# Side-chain changes in a minibinder against a CinA domain protein

The target is a CinA C-terminal domain-containing protein from Porphyromonas macacae, possibly a single domain of it. Its site is a largely helical, hydrophobic surface bordered by loops and charged residues.

Target sequence: MKYGLKIGTAESCTGGMIGNMLASIAGASRYYAGSIVSYSEDVKQSILGVHEDTLARYTAVSSQVAEEMAKGVFKLLRTDVAISTTGYAGPSGGTEVNPVGTVYSTIGLNGKLYTYRLSFTGSRQHIIEETTIFILRKIIEIIRNQLKQSAQ

Starting minibinder, 77 residues: MIEKLEKVIRKLEKKIEKLDDDDDPSNSGKRLLLRLYLAEAKLRLKRLKRNRDGGDGDDDEDEEFLSEFEEFEDEFQ

This is the structural model for those sequences.
Amino acid sequence: MKYGLKIGTAESCTGGMIGNMLASIAGASRYYAGSIVSYSEDVKQSILGVHEDTLARYTAVSSQVAEEMAKGVFKLLRTDVAISTTGYAGPSGGTEVNPVGTVYSTIGLNGKLYTYRLSFTGSRQHIIEETTIFILRKIIEIIRNQLKQSAQ
Amino acid sequence: MIEKLEKVIRKLEKKIEKLDDDDDPSNSGKRLLLRLYLAEAKLRLKRLKRNRDGGDGDDDEDEEFLSEFEEFEDEFQ
Repeated sequence: MKYGLKIGTAESCTGGMIGNMLASIAGASRYYAGSIVSYSEDVKQSILGVHEDTLARYTAVSSQVAEEMAKGVFKLLRTDVAISTTGYAGPSGGTEVNPVGTVYSTIGLNGKLYTYRLSFTGSRQHIIEETTIFILRKIIEIIRNQLKQSAQ
Repeated sequence: MIEKLEKVIRKLEKKIEKLDDDDDPSNSGKRLLLRLYLAEAKLRLKRLKRNRDGGDGDDDEDEEFLSEFEEFEDEFQ
């Protein structure tokens, strides 16, 4: 059962693209449990359980919110892998600290959370696609490393 | 680059069909990896086809992906 890993996502700025790519491959139901597209802060709080204090203190585009979103995926979808994204895909928005192109993402596996602050330039489409590619590559890396360790 | 990615996609689809016929639970991680590589290859191909008329040269990241897949292929035997 552990070797049949299930993946779930909590997406904001990526709008569901990560889930779309996972679902687009034949046999996806073996590996893809689902996604919560938590575009609003209300959905992050009420559905994913992101704490109001975290949103107030760090804002939605932060490593802290990305981590709580991933924890929400584990609780709701009971997956082995949880992915979250929150950021500014543009063309408008952003802040001085987190300009357009900033994306925080968390990948959770085996009780560990790996959080990344990504910085891309270009169109909204490009930023979302680069985020999706980065996540796919990181999941591949994590799973390959896990398989190598198991083979010892 | 487009032709290289199309070849990789065809290889991945064939490998997935073979491993799905062998429903051995010990291969579930390998089956997931194949699907993840396929998703990435398809997204990279879609992006390249969209930008084809823009005159962009080969993307260094696309070449890195191909190189990593070749390493995975050698290990995965």

Binder helix 2 lies across the target's Met21, Ile25, Tyr31, Ile133, Ile140 and Ile143, while helix 3 faces the target's Arg137 and Arg144. All structures and outcomes here are computed predictions, and real binding may differ. Each candidate is made from the best design so far, the incumbent, and compared with it.

## 1. Tyr37Arg + Ala39Phe + Arg50Tyr

Tyr37Arg + Ala39Phe + Arg50Tyr ranks far worse than the starting design. Binder Arg37 replaces a hydrogen bond to target Arg144 with a nearby like charge, and Tyr50 loses the salt bridge to target Glu129. Phe39 adds contact with target Met21. Poorer charge pairing and crowding are both plausible causes.

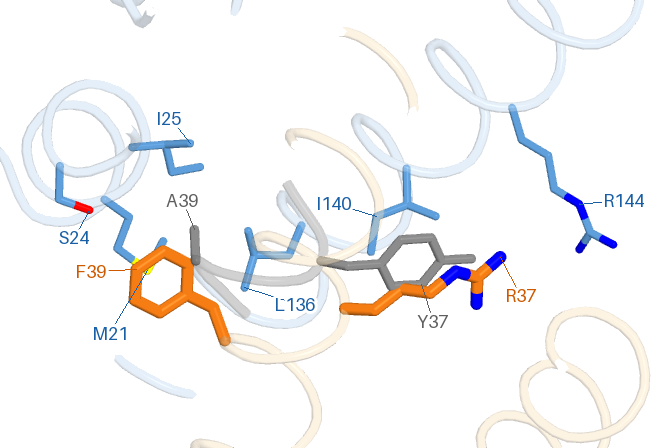
Ala39Phe and Tyr37Arg, with old side chains in gray, new ones in orange, and target residues including Met21, Ile25 and Arg144 in blue. Throughout, dashed lines are the polar contacts of just the one model drawn; the text goes by what most predictions agree on, which may be fewer bonds.

## 2. Ala39Gln + Glu68Tyr

With Ala39Gln + Glu68Tyr, the design ranks worse. Position 39 shifts from target Ile25 to Met21, bringing a polar amide to a hydrophobic patch. Tyr68 rests against target Ile140, Glu141 and Arg144 but gives up the salt bridges to Arg137 and Arg144. Either change could be responsible.

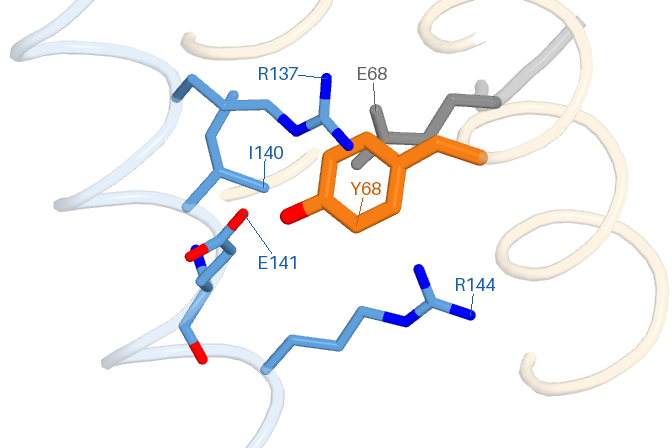
Glu68Tyr beside target Arg137, Ile140, Glu141 and Arg144.

## 3. Tyr37Leu + Leu43Val

Tyr37Leu + Leu43Val ranks about level, so the starting design stays. Leu37 still covers target Ile140, without the hydrogen bond to Arg144, which suggests that this bond is dispensable. Val43 keeps the leucine's target neighbours and adds Met17.

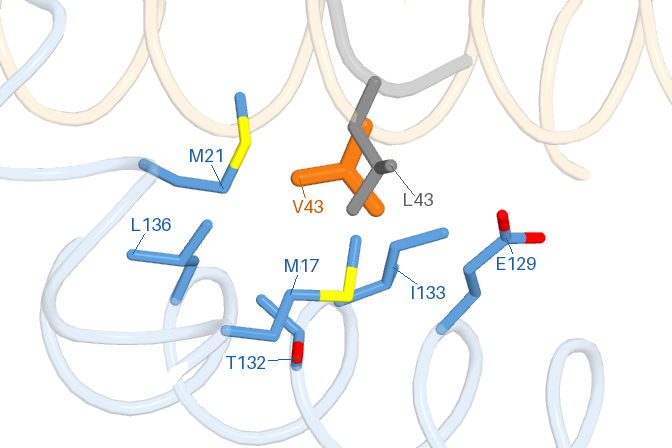
Leu43Val among target Met17, Met21, Thr132 and Ile133.

## 4. Gly29Asn + Glu68Ser

Gly29Asn + Glu68Ser ranks better and becomes the incumbent. Where glycine only grazes the target, Asn29 in helix 2 hydrogen-bonds to the backbone of target Lys2 and meets Leu5 and Leu147. In helix 3, Ser68 trades salt bridges with target Arg137 and Arg144 for hydrogen bonding to Arg144. Filling the space at position 29 may help, though neither change is tested alone.

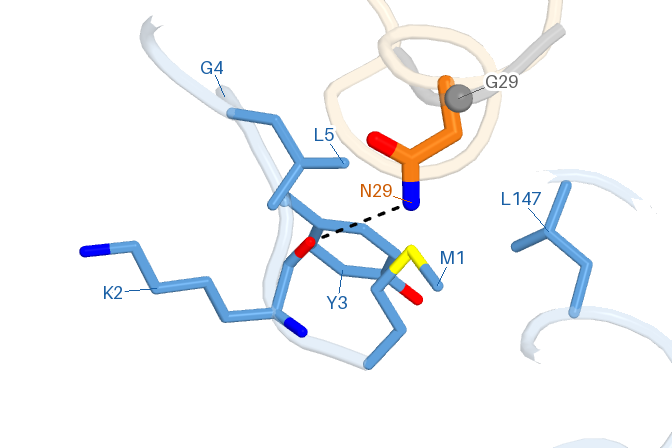
Gly29Asn near target Lys2, Leu5 and Leu147.

## 5. Leu33Asn + Asp58Gly + Phe72Asn

The candidate with Leu33Asn + Asp58Gly + Phe72Asn ranks far worse. Asn33 puts a polar group against target Ile140 and Ile143, and Asn72 swaps aromatic contact with target Arg144 for a hydrogen bond. The lost hydrophobic surface probably outweighs any relief from removing the loop's Asp58 charge near target Glu130.

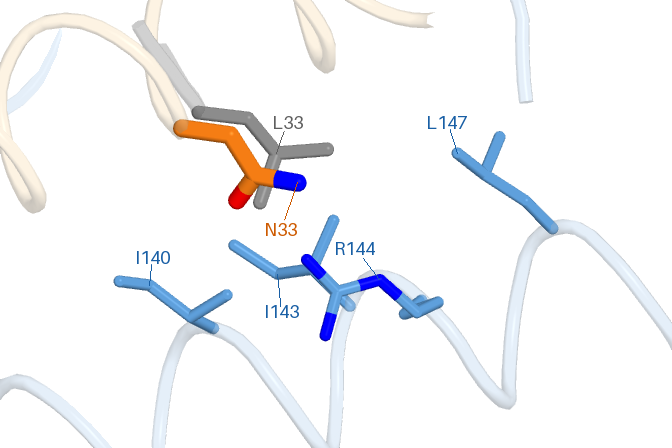
Leu33Asn facing target Ile140, Ile143, Arg144 and Leu147.

## 6. Leu36Tyr + Glu40Gln + Asp58Asn

Leu36Tyr + Glu40Gln + Asp58Asn ranks far worse than the incumbent. Leu36 contacts target Ile140, whereas tyrosine also reaches Leu22, Ile25, Ile139 and Ile143. Gln40 moves from target Leu136 and Arg137 to Ile133, and Asn58 removes a charge near Glu130. Despite the added contacts, a bulky ring with a hydroxyl may fit poorly among aliphatic side chains.

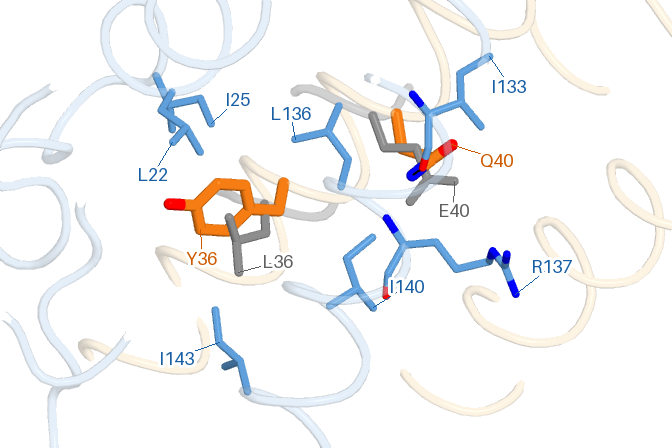
Leu36Tyr and Glu40Gln with target Leu22, Ile25, Ile133, Arg137 and Ile140.

## 7. Lys30Asn + Glu71Asp

Lys30Asn + Glu71Asp leaves the ranking essentially unchanged and is not kept. Both positions are peripheral: Asn30 just brushes target Leu147, and either acid at position 71 only skims target Arg144.

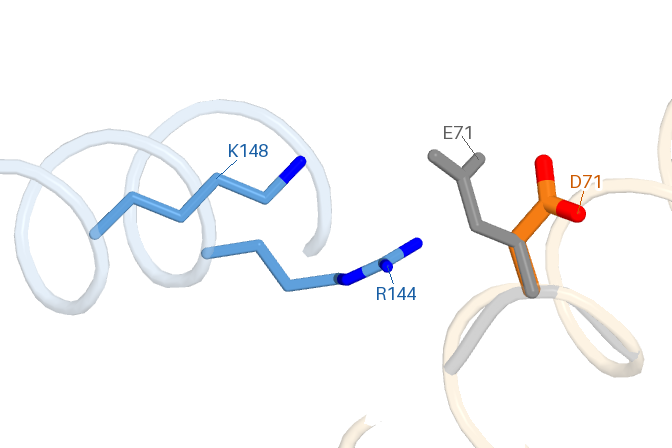
Glu71Asp near target Arg144 and Lys148.

## 8. Asn29Ser + Tyr37Ala + Arg47His

After Asn29Ser + Tyr37Ala + Arg47His, the design ranks worse. Ser29 loses target Lys2 and Leu5, and Ala37 loses Arg144 and scarcely reaches Ile140. His47 exchanges a salt bridge with target Glu130 for hydrogen bonds to His126, Glu129 and Glu130. The shorter side chains at 29 and 37 may leave too much of the site uncovered.

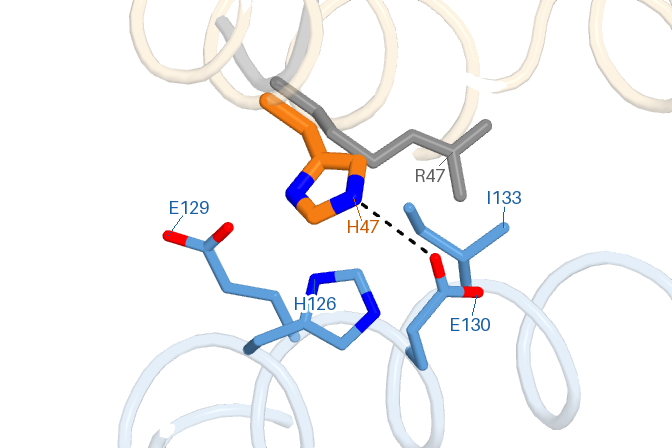
Arg47His beside target His126, Glu129, Glu130 and Ile133.

## 9. Ser26Met + Leu32Val + Arg47Thr

Ser26Met + Leu32Val + Arg47Thr ranks on a par with the incumbent, which stays. Met26 loses contact with target Tyr3, and Thr47 loses the bridge to Glu130. Val32 keeps target Tyr31 and trades Leu5 and Ile143 for Gly4, while binder Leu36 gains target Ile7. Gains and losses may cancel, or each may be small.

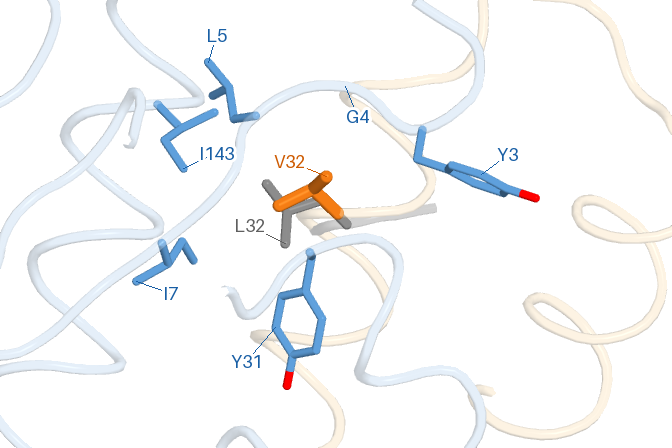
Leu32Val among target Gly4, Leu5, Ile7, Tyr31 and Ile143.

## 10. Asp23Gly + Leu43Ala + Glu71Asp

The ranking hardly moves with Asp23Gly + Leu43Ala + Glu71Asp, and the incumbent stands. Positions 23 and 71 have little or no target contact before or after. Ala43 retains target Met21 and Ile133 while losing Glu129 and Thr132, so a large side chain seems unnecessary there.

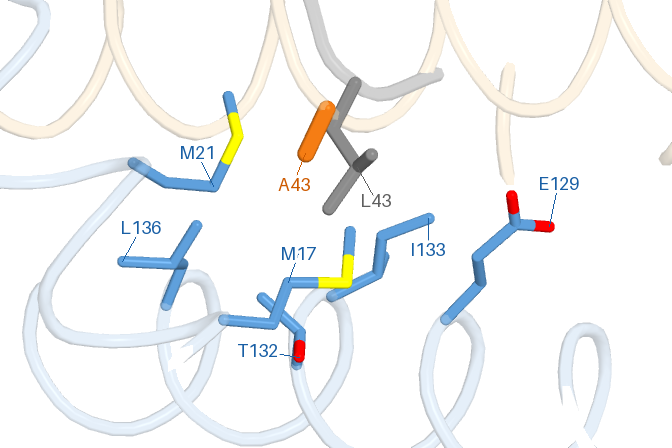
Leu43Ala with target Met21, Glu129, Thr132 and Ile133.

## 11. Arg31Glu + Leu32Trp

Arg31Glu + Leu32Trp ranks worse. Glu31 turns a like-charge approach to target Arg30 into a salt bridge, which is normally favorable. Trp32 reaches target Ile7 instead of Leu5, while binder Ser28, Leu38 and Ala39 each lose contact with part of the site. The large indole may be disturbing how helix 2 sits.

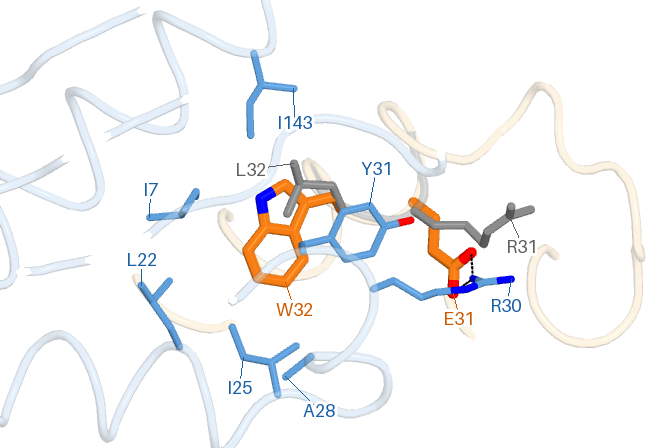
Leu32Trp and Arg31Glu near target Ile7, Arg30, Tyr31 and Ile143.

## 12. Asp20Glu + Leu32Val + Ser68Asp

Asp20Glu + Leu32Val + Ser68Asp ranks better and is carried forward along with Asn29. Asp68 restores the salt bridges to target Arg137 and Arg144 while keeping the backbone hydrogen bond to Arg144. Val32 again meets target Gly4 and Tyr31, and Glu20 in helix 1 swaps a salt bridge to target Arg30 for a backbone hydrogen bond. Since Val32 also appears in the level candidate 9, Asp68 is a plausible but unproven source of the gain.

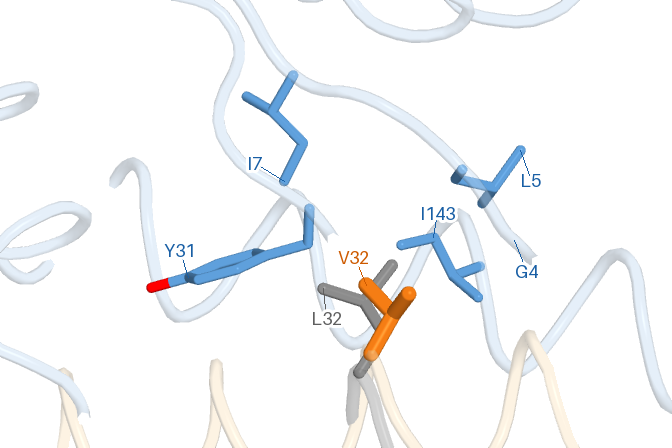
Leu32Val beside target Gly4, Ile7 and Tyr31.

## 13. Asp21Ala + Glu64Ala

Asp21Ala + Glu64Ala ranks about the same as the new incumbent and is set aside. Neither position has lasting contact with the target, before or after. Target Arg30 switches its salt bridge from binder Asp23 to Glu20.

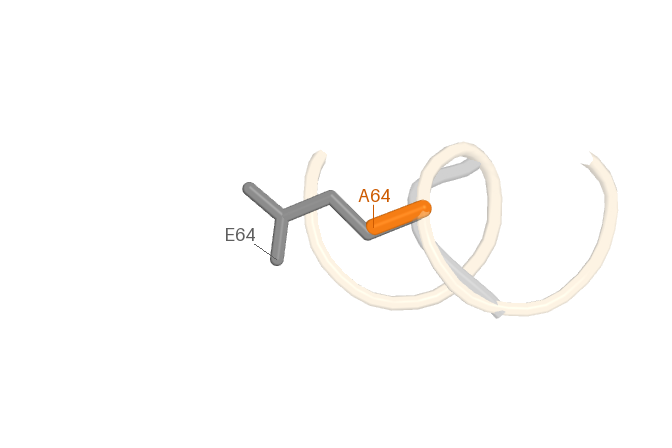
Glu64Ala, with no target residue close enough to be drawn.

## 14. Arg31Leu + Ala39Val

Arg31Leu + Ala39Val makes no clear difference to the ranking and is not adopted. Position 31 loses only a glancing contact with target Tyr3. Val39 keeps target Ile25 and Leu136 and adds Met21, suggesting room for a slightly larger nonpolar group.

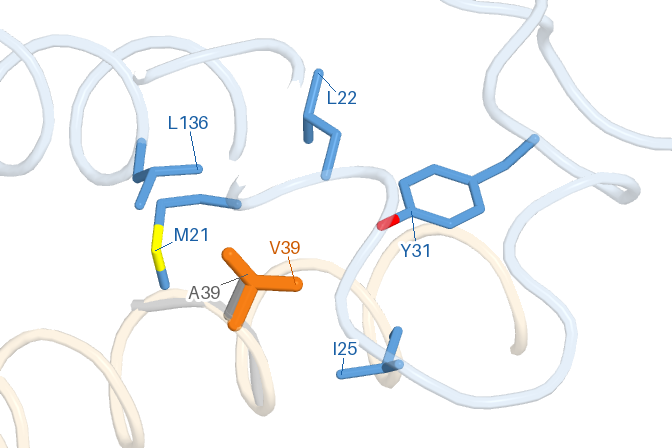
Ala39Val among target Met21, Ile25 and Leu136.

## 15. Ala39Met + Phe65Asp

With Ala39Met + Phe65Asp, the candidate ranks far worse. Met39 gains target Met21 but loses Leu136, and may be too long for this spot. Position 65 is only marginally in reach of target Arg137 either way, although replacing a phenylalanine with an acid could unsettle the binder's own fold.

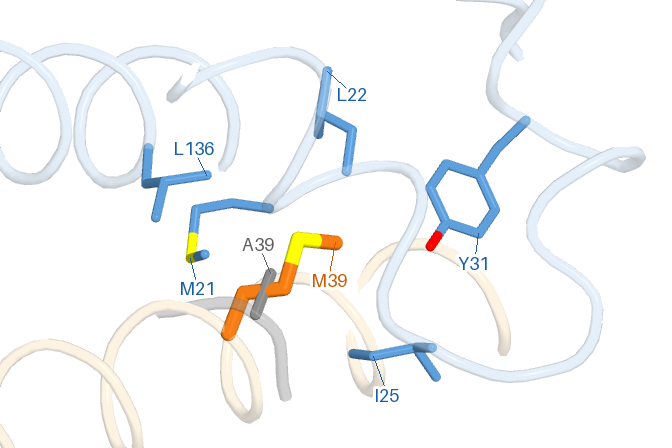
Ala39Met with target Met21, Leu22, Ile25 and Leu136.

## 16. Arg31Ala + Tyr37His

Arg31Ala + Tyr37His ranks worse. Ala31 gives up a faint contact with target Tyr3, and His37 stays on target Ile140 without the hydrogen bond to Arg144. Leucine also lacks that bond yet is tolerated in candidate 3, so histidine's greater polarity is a likelier explanation.

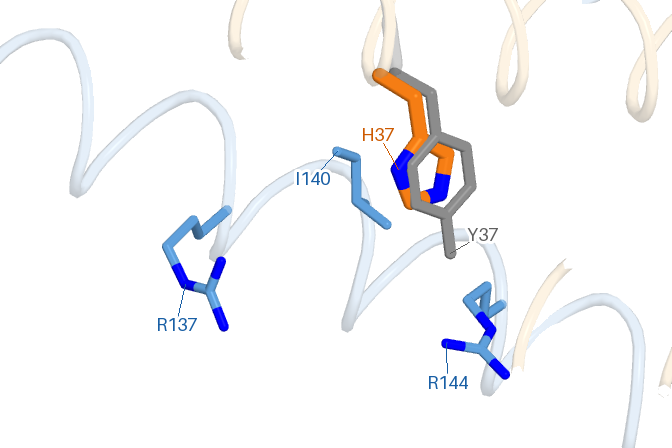
Tyr37His facing target Arg137, Ile140 and Arg144.

## 17. Arg31Leu + Arg35Tyr

Arg31Leu + Arg35Tyr roughly ties with the incumbent and does not replace it. Tyr35 preserves contact with target Ile25, Gly27 and Tyr31 and leans on Arg30. Losing the hydrogen bond to the backbone of target Ala26 may be offset by removing a positive charge near Arg30. Leu31 remains at the margin.

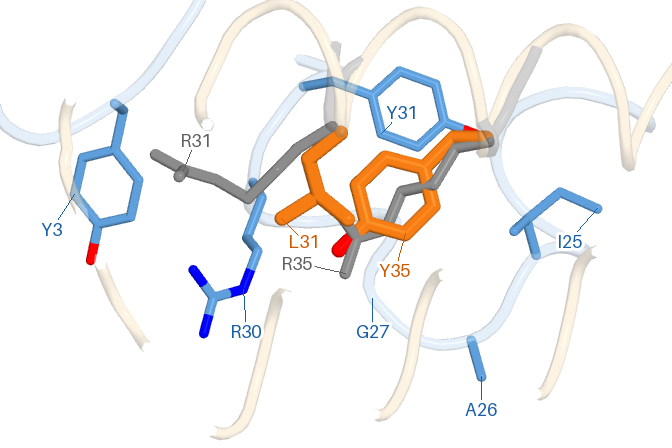
Arg35Tyr and Arg31Leu near target Ile25, Ala26, Gly27, Arg30 and Tyr31.

## 18. Arg44Tyr + Lys46Glu

The design with Arg44Tyr + Lys46Glu ranks worse. Tyr44 keeps target Ile133 and removes a like charge near Arg137, while Glu46 loses a slight contact with target Glu129. These local shifts do not readily explain the result, though binder Val32, Leu36 and Ala39 also lose target Gly4, Ile7 and Leu136, respectively.

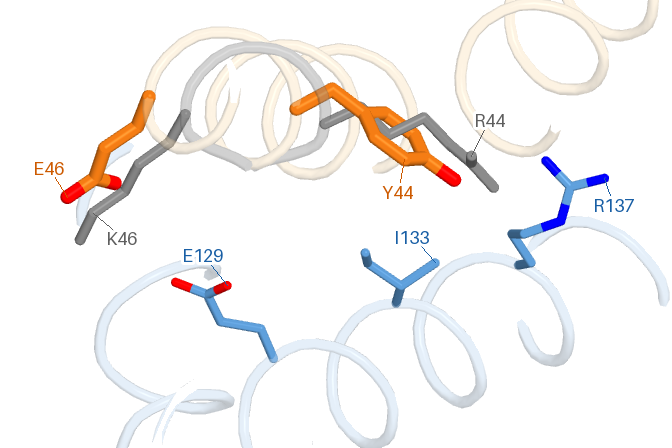
Arg44Tyr and Lys46Glu beside target Glu129, Ile133 and Arg137.

## The resulting design

Candidate 12 is the best overall. It ranks better than the start, has a confidently predicted interface, and carries the net changes Asp20Glu + Gly29Asn + Leu32Val + Glu68Asp.

Final sequence: MIEKLEKVIRKLEKKIEKLEDDDDPSNSNKRVLLRLYLAEAKLRLKRLKRNRDGGDGDDDEDEEFLSDFEEFEDEFQ

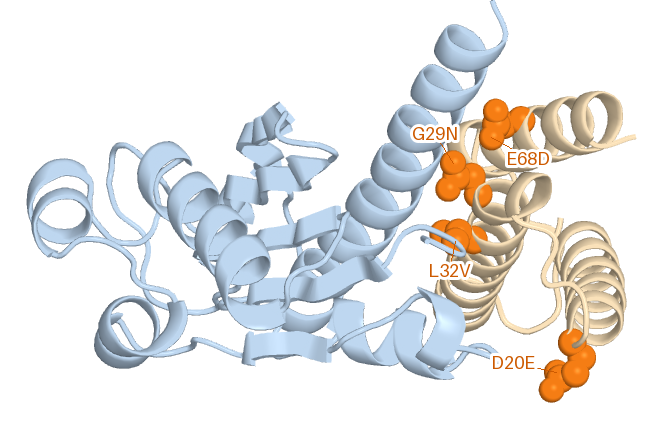
The final complex, with the target in pale blue, the binder in pale orange, and side chains that differ from the start as orange spheres.

## What this target wants from a binder

Because every candidate combines changes, preferences at single positions are inferences. The predictions favor a helix with a nonpolar face of moderate bulk: binder Val32, Leu33 and Leu36 against target Ile7, Tyr31, Ile140 and Ile143, tyrosine or leucine at 37 over Ile140, and alanine or valine at 39 against Ile25 and Leu136. Binder position 43 accepts leucine, valine or alanine, and Asn29 extends the interface to target Leu5 and Leu147.

Around this core, they favor complementary charge, with binder Glu40, Asp68 and Glu75 facing target Arg137 and Arg144. Binder Arg47 and Arg50 pair with target Glu130 and Glu129, although the Arg47 bridge appears replaceable.

The lower-ranked candidates suggest avoiding tryptophan at binder position 32, tyrosine at 36, long or bulky side chains at 39, asparagine at 33 and 72 together, and arginine, alanine or histidine at 37. An extra contact or salt bridge does not by itself ensure better predicted binding.